# Minibinder variants against a sigma factor 70 region 4 domain protein

The target is an RNA polymerase sigma factor 70 region 4 type 2 domain-containing protein from Acidimicrobiales.

Target sequence: MAEERELGRVRDAYEATHDRLWRAVLAFTGSRDVTDDAVAEAFAQVLRRGAEVRDVEAWVWRAAFVIARGELARRGPVGEVIDRSESMPEPAVDLIRALAALPAADRELLVLVHVGGWTPTELAAITGSPASTIRVRLHRANRRARPLLEEDRP

Starting binder: PTLIEHILSPEIKYDFNDPDDQFALHFLYMLMRIVYGEVEESEEDGGMTFEEFDRLAKEALKKGDYKAFLELAKEYEAKMIARKKREEEEAEQ

The predicted pose of the binder on its target:
């Protein structure tokens, strides 16, 4: 049955990537609520579109970050979102706050690579950007992030 | 203390079955990759290289072995603290 085949594709993608996606989106947003909603909606989009989605994993990663970016733009900077979401452990809050000083695009790239495990070559295929451009952006994002993450805490 | 030093403080007691603590340890891994991932290493540093740390840490976290990950993180951080102290002493001469 076509419906059973499509449910199987979604289940396989969920099992392969859900935890990584969830952690990456949570690292990006700092909000458990935003993350849960974005990830759930990304998978719901696949279910509604069925066979139109050729690569379920690529779709849910792209869709979840589009949804998360939109919600962050509506609600405000990541630091303010974290302050309203009190469920995060203190070390994770400190890390997310340090990264919140970066432009959203830099922060997204860092979490896609370091949490999501995506390579610049894979991200080039997804975004249409040259891999060399993504490598330069990643290098700059790492270097911008490092001093923020190495600062002594008062 | 730096964020890495704070997260690795012996005063913090992680519950490896608590999803919030698990998430914090995944974030520590991200932090260490950003901070140490492009640092040049030499044979004189000794101990575990970042490449070996990264491979073992990734494997431990994939298996959910948060205790093993935390031990790896502490070992690598101790190496990098010792290196930093040596570099500071040499610069003061």

All structures and binding outcomes here are predicted by computer, and none has been measured.

## The first helix and the middle of the second

Round 1 tries L3G+M30F, which is predicted to bind worse than the starting design, the initial baseline. In the binder's first helix, L3 rests against target D94 and L95, while M30 in the second helix sits among target L99, L110, V111, H114 and V115. The variant has no reliable placement on the target. Glycine removes a hydrophobic side chain and a rigid ring may fit less easily than methionine, so either could be responsible.

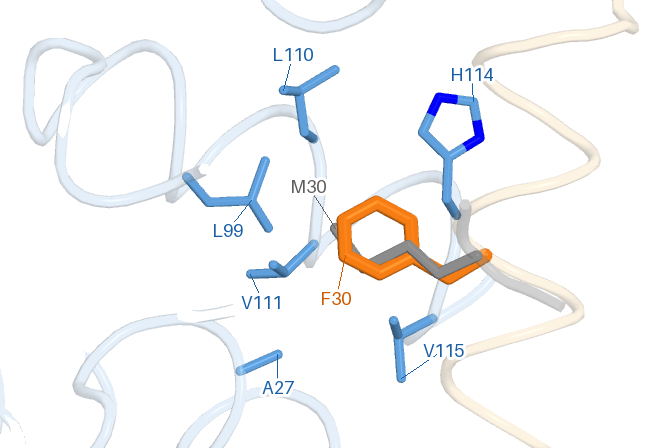
M30F near target L99, V111, H114 and V115, with the old side chain gray, the new one orange and target residues blue. Dashes in these pictures mark polar contacts in a single prediction; a bond that most other predictions lack is treated as absent in the text.

In round 2, P1M+H6A is expected to hurt. Binder P1 makes a backbone-to-backbone hydrogen bond with target R153, and H6 only grazes target E90, D94 and R153. The variant's position is uncertain, and these light contacts do little to explain the loss.

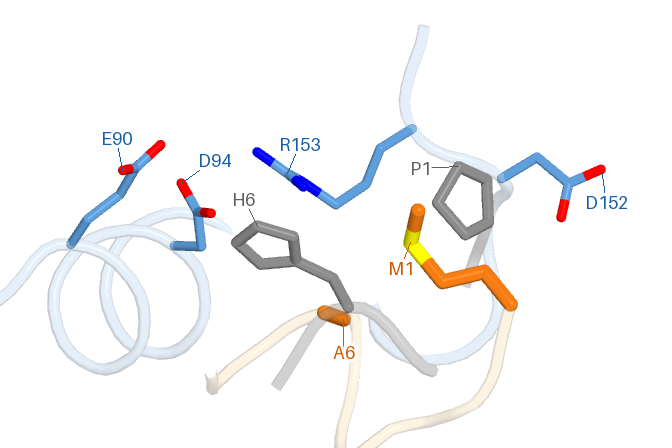
P1M+H6A, laid onto the baseline pose, with target E90, D94 and R153.

## Along the second helix

Round 3, I34L, is predicted to bind worse. Late in the second helix, binder I34 nestles against target H114, A145 and L149. Leucine is just as large and similarly hydrophobic, yet yields no dependable complex, suggesting that this site is sensitive to where the side chain branches.

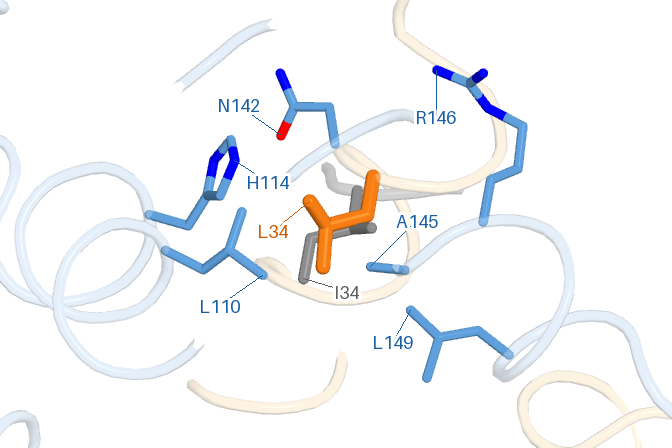
I34L beside target H114, A145 and L149.

P1D+I34H, in round 4, is expected to hurt badly. Aspartate replaces the binder's terminal proline near target R153, and histidine brings a polar ring to the largely hydrophobic site at target A145 and L149. That mismatch is a plausible cause, but the model settles on no clear arrangement and the two effects cannot be separated.

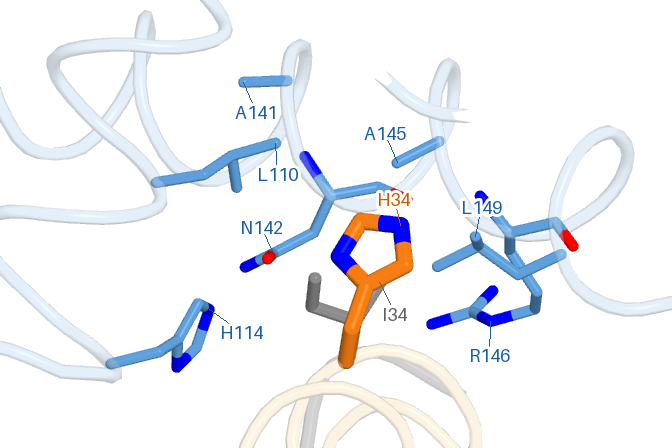
I34H, laid onto the baseline pose, among target H114, A145 and L149.

Round 5 introduces F23I+H26K, and predicted binding is worse. Early in the second helix, binder F23 touches target W22, R23, L26, M88 and A92, while binder H26 hydrogen-bonds to target R23. Lysine could repel that arginine, and isoleucine would reshape the packing. With no trustworthy structure for the variant, both explanations remain guesses.

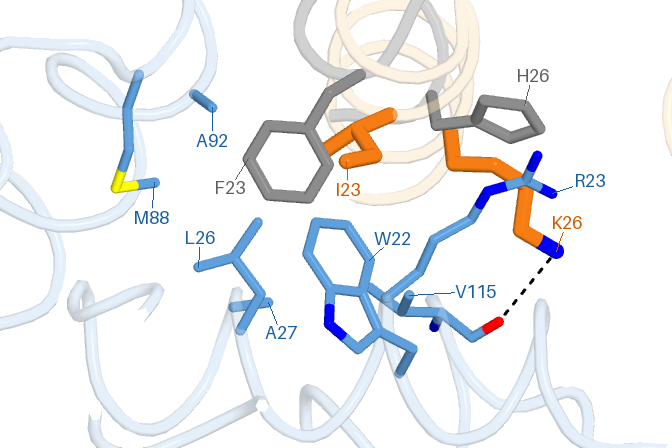
F23I+H26K with target W22, R23, L26, M88 and A92.

For round 6, I34T is expected to hurt. Threonine keeps isoleucine's branch near the backbone but is shorter and carries a hydroxyl. The binder no longer docks convincingly, perhaps because it offers target A145 and L149 too little nonpolar surface.

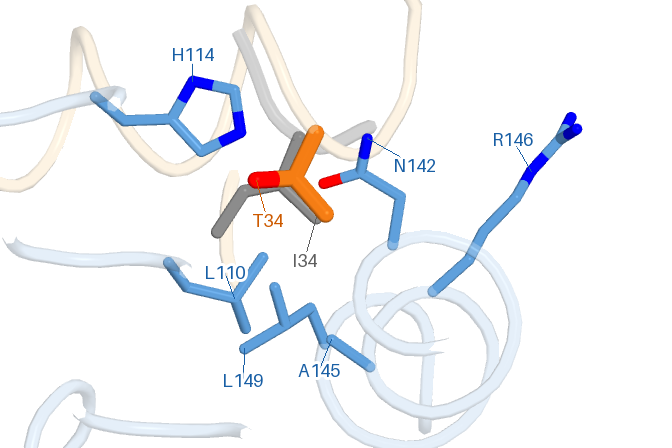
I34T facing target H114, A145 and L149.

## Contacts around target L149 and H114

Round 7, L3E+V35I, is predicted to bind worse. Binder L3 lies against target D94 and L95, so glutamate there would put one acid beside another. Binder V35 touches target E150 and makes a backbone hydrogen bond to target R146. Repulsion at position 3 is a reasonable suspect, although the new contacts are unresolved and V35I may contribute.

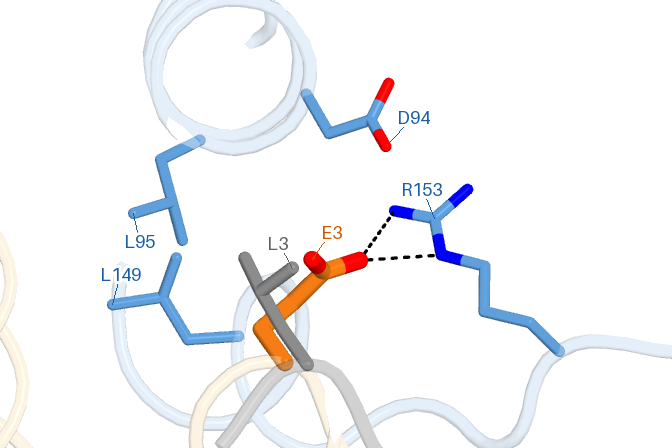
L3E near target D94, L95, L149 and R153.

With R33S+I34Y in round 8, the design is predicted to bind far worse. Binder R33 leans on target H114 and hydrogen-bonds to it, a reach serine probably lacks. Tyrosine may also crowd the space that binder I34 fills. No credible complex emerges to distinguish these possibilities.

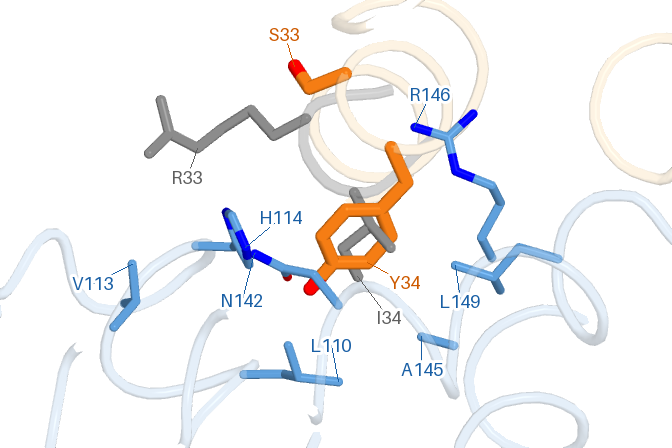
R33S+I34Y around target H114, A145 and L149.

## The patch near target R23 and A92

Round 9 tests A24E, which leaves predicted binding about the same. In the second helix, binder A24 touches target P89, whereas glutamate touches target P91. The longer side chain seems to trade one proline contact for another without finding a charged partner. The starting design remains the baseline.

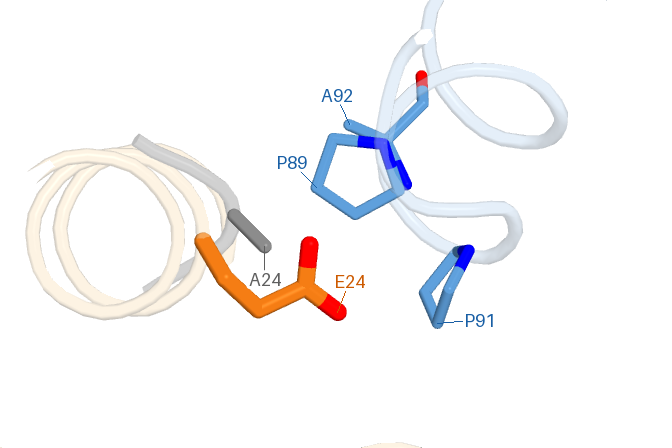
A24E beside target P89, P91 and A92.

In round 10, F23T+F27L is predicted to bind far better. Binder F23 had spread across a broad patch, while T23 only brushes target W22, R23 and L26. One helical turn along, F27 had contacted target A27, A92, L95 and I96, and binder L27 keeps L95 and I96.

New contacts appear elsewhere: binder H6 hydrogen-bonds to target D94, binder I7 meets target L95, and binder A24 meets target A92. Removing two bulky rings may let both helices settle more comfortably, though neither substitution can be credited alone. The pair is carried forward as the new baseline.

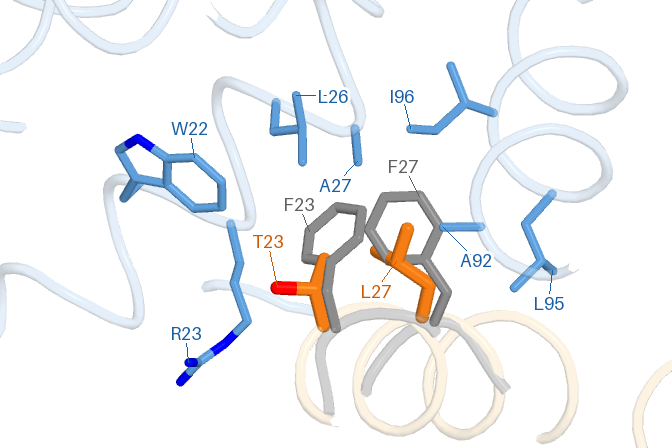
F23T+F27L with target W22, R23, L26, L95 and I96.

## The end of the second helix and nearby loops

Round 11, V35W, is expected to hurt severely. Binder V35 sits against target E150 at the end of the second helix. With tryptophan the binder cannot be placed with confidence, suggesting that the double ring is too large for this spot.

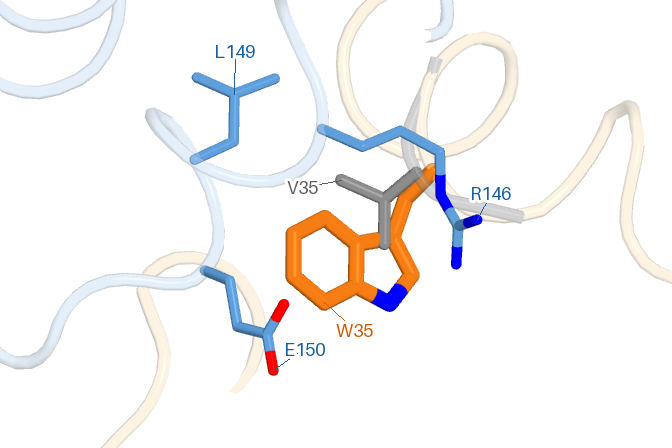
V35W near target R146, L149 and E150.

E38D is predicted to bind worse in round 12. From the loop after the second helix, binder E38 hydrogen-bonds to target N142. Aspartate loses that bond and only skims target R146, and a hydrogen bond from binder H6 to target R153 also disappears. Since the charge is unchanged, the shorter reach probably matters.

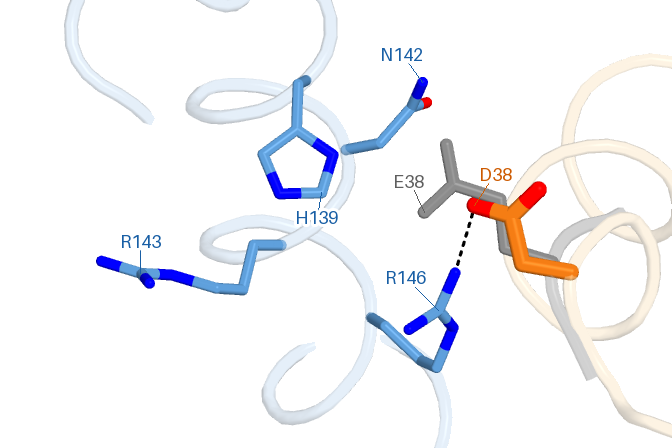
E38D with target H139, N142, R143 and R146.

Round 13 brings I12L+I34L, which is predicted to bind far worse. In the baseline, binder loop residue I12 touches target P91, and binder I34 fits against target L110, H114, A145 and L149. The variant gives no reliable contacts. The result agrees with I34L alone in round 3, but the larger loss could reflect I12L or the different baseline.

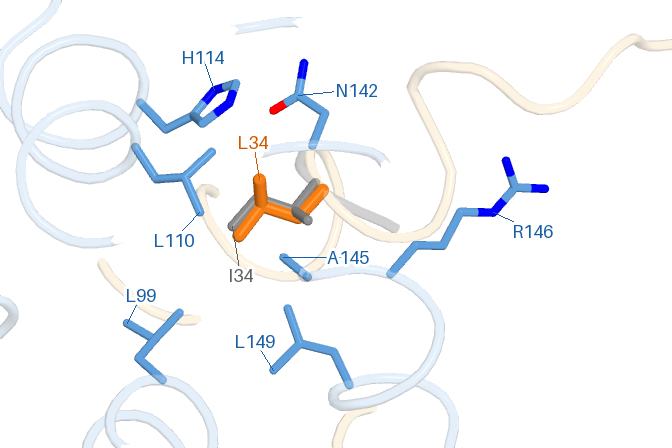
I34L among target L110, H114, A145 and L149.

## Aliphatic contacts on both helices

In round 14, L3I makes little difference to predicted binding. Binder I3 keeps leucine's contact with target D94 but drops the one with L95, and binder E5 comes near the similarly charged target D152. The contacts do not show why these shifts cost so little. The baseline keeps L3.

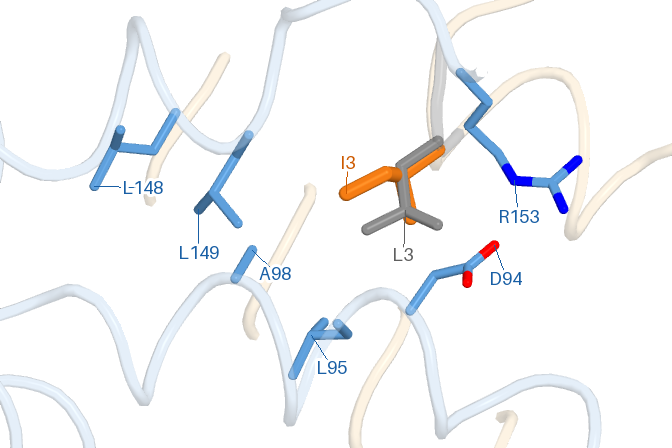
L3I beside target D94, L95, L149 and R153.

Round 15's substitution, I34V, is expected to hurt. Valine still meets target H114, A145 and L149 but no longer reaches target L110. It preserves the branching with one carbon fewer, so the loss suggests that length matters here as well as shape.

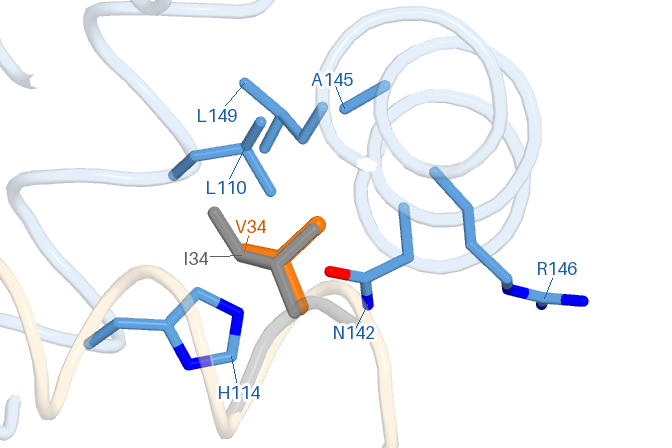
I34V with target L110, H114, A145 and L149.

V35L, in round 16, is predicted to bind better. Leucine keeps valine's contact with target E150 and adds target L149, plausibly extending the hydrophobic packing without tryptophan's bulk. Binder L3 and T23 also gain contacts with target R153 and R23, respectively.

There are apparent costs: binder H6 loses hydrogen bonds to target D94 and R153, binder I7 leaves target L95, and binder E5 approaches target D152. V35L joins F23T+F27L in the baseline.

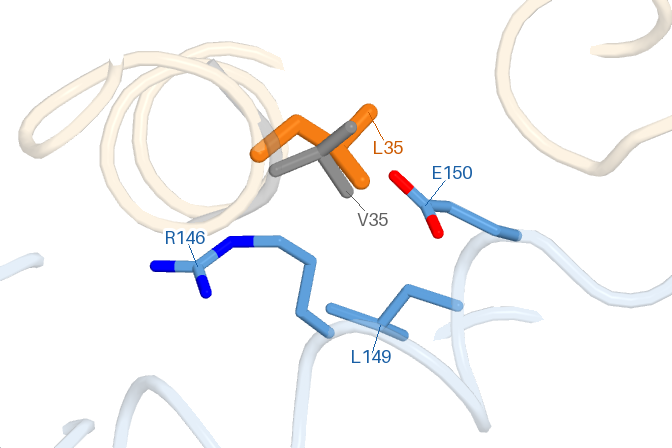
V35L facing target R146, L149 and E150.

Round 17 tries D18N+L35V, and predicted binding is essentially unchanged. Binder loop residue D18 has no consistent partner, whereas N18 hydrogen-bonds to target S87. Binder V35 retains contact with target L149 and E150 and adds a backbone hydrogen bond to target R146, so reaching L149 does not strictly require leucine.

Binder H6 and H26 gain hydrogen bonds to the target's R153 backbone and R23, respectively, while binder E38 loses its hold on target N142. D18N may offset the return to valine, but it is not tested alone. Neither substitution is kept.

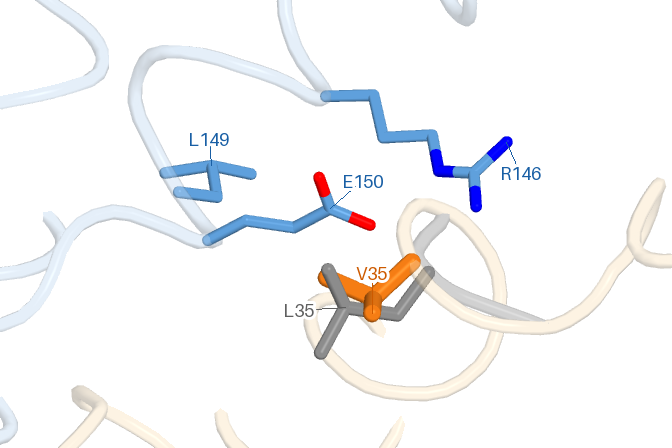
L35V beside target R146, L149 and E150.

## The whole interface

The best design overall is the round 16 variant, carrying F23T+F27L+V35L. It is predicted to bind far better than the start, and its interface is modelled with confidence.

Final binder: PTLIEHILSPEIKYDFNDPDDQTALHLLYMLMRILYGEVEESEEDGGMTFEEFDRLAKEALKKGDYKAFLELAKEYEAKMIARKKREEEEAEQ

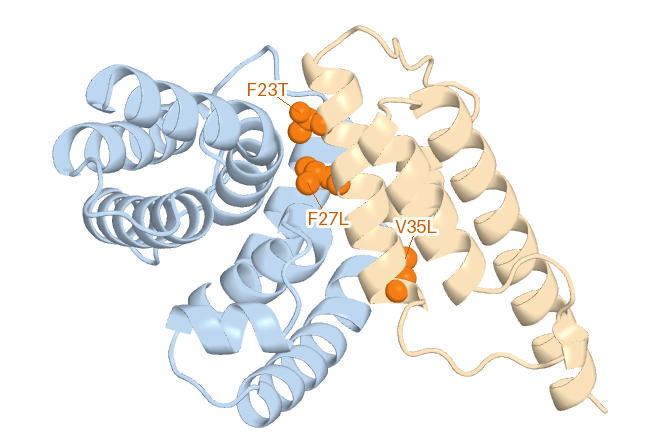
The final complex, with the target pale blue, the binder pale orange and side chains that differ from the start as orange spheres.

The predictions favor a binder helix with a stripe of medium-sized hydrophobic side chains. Binder L27 meets target A92 and I96, M30 lies among target L95, L99, V111, H114 and V115, and L31, I34 and L35 gather around target L149. Isoleucine is preferred at binder position 34, where leucine, valine and threonine each weaken predicted binding. Leucine is favored over valine at 35 when nothing else changes, and threonine at 23 with leucine at 27 is favored over two phenylalanines.

Around that stripe, binder position 3 accepts leucine or isoleucine, and position 24 accepts alanine or glutamate. Polar contacts frame the modelled interface: binder D20 forms a salt bridge with target R32, binder R33 hydrogen-bonds to target H114, and binder E38 engages target H139, N142 and R146. Of these three, only E38 is tested alone, and the longer acid is preferred.

The predictions argue against tryptophan at binder position 35 and aspartate at 38. With less certainty, because the evidence comes from paired substitutions, they also discourage rings at 30 or 34, glycine or glutamate at 3, lysine at 26 and serine at 33.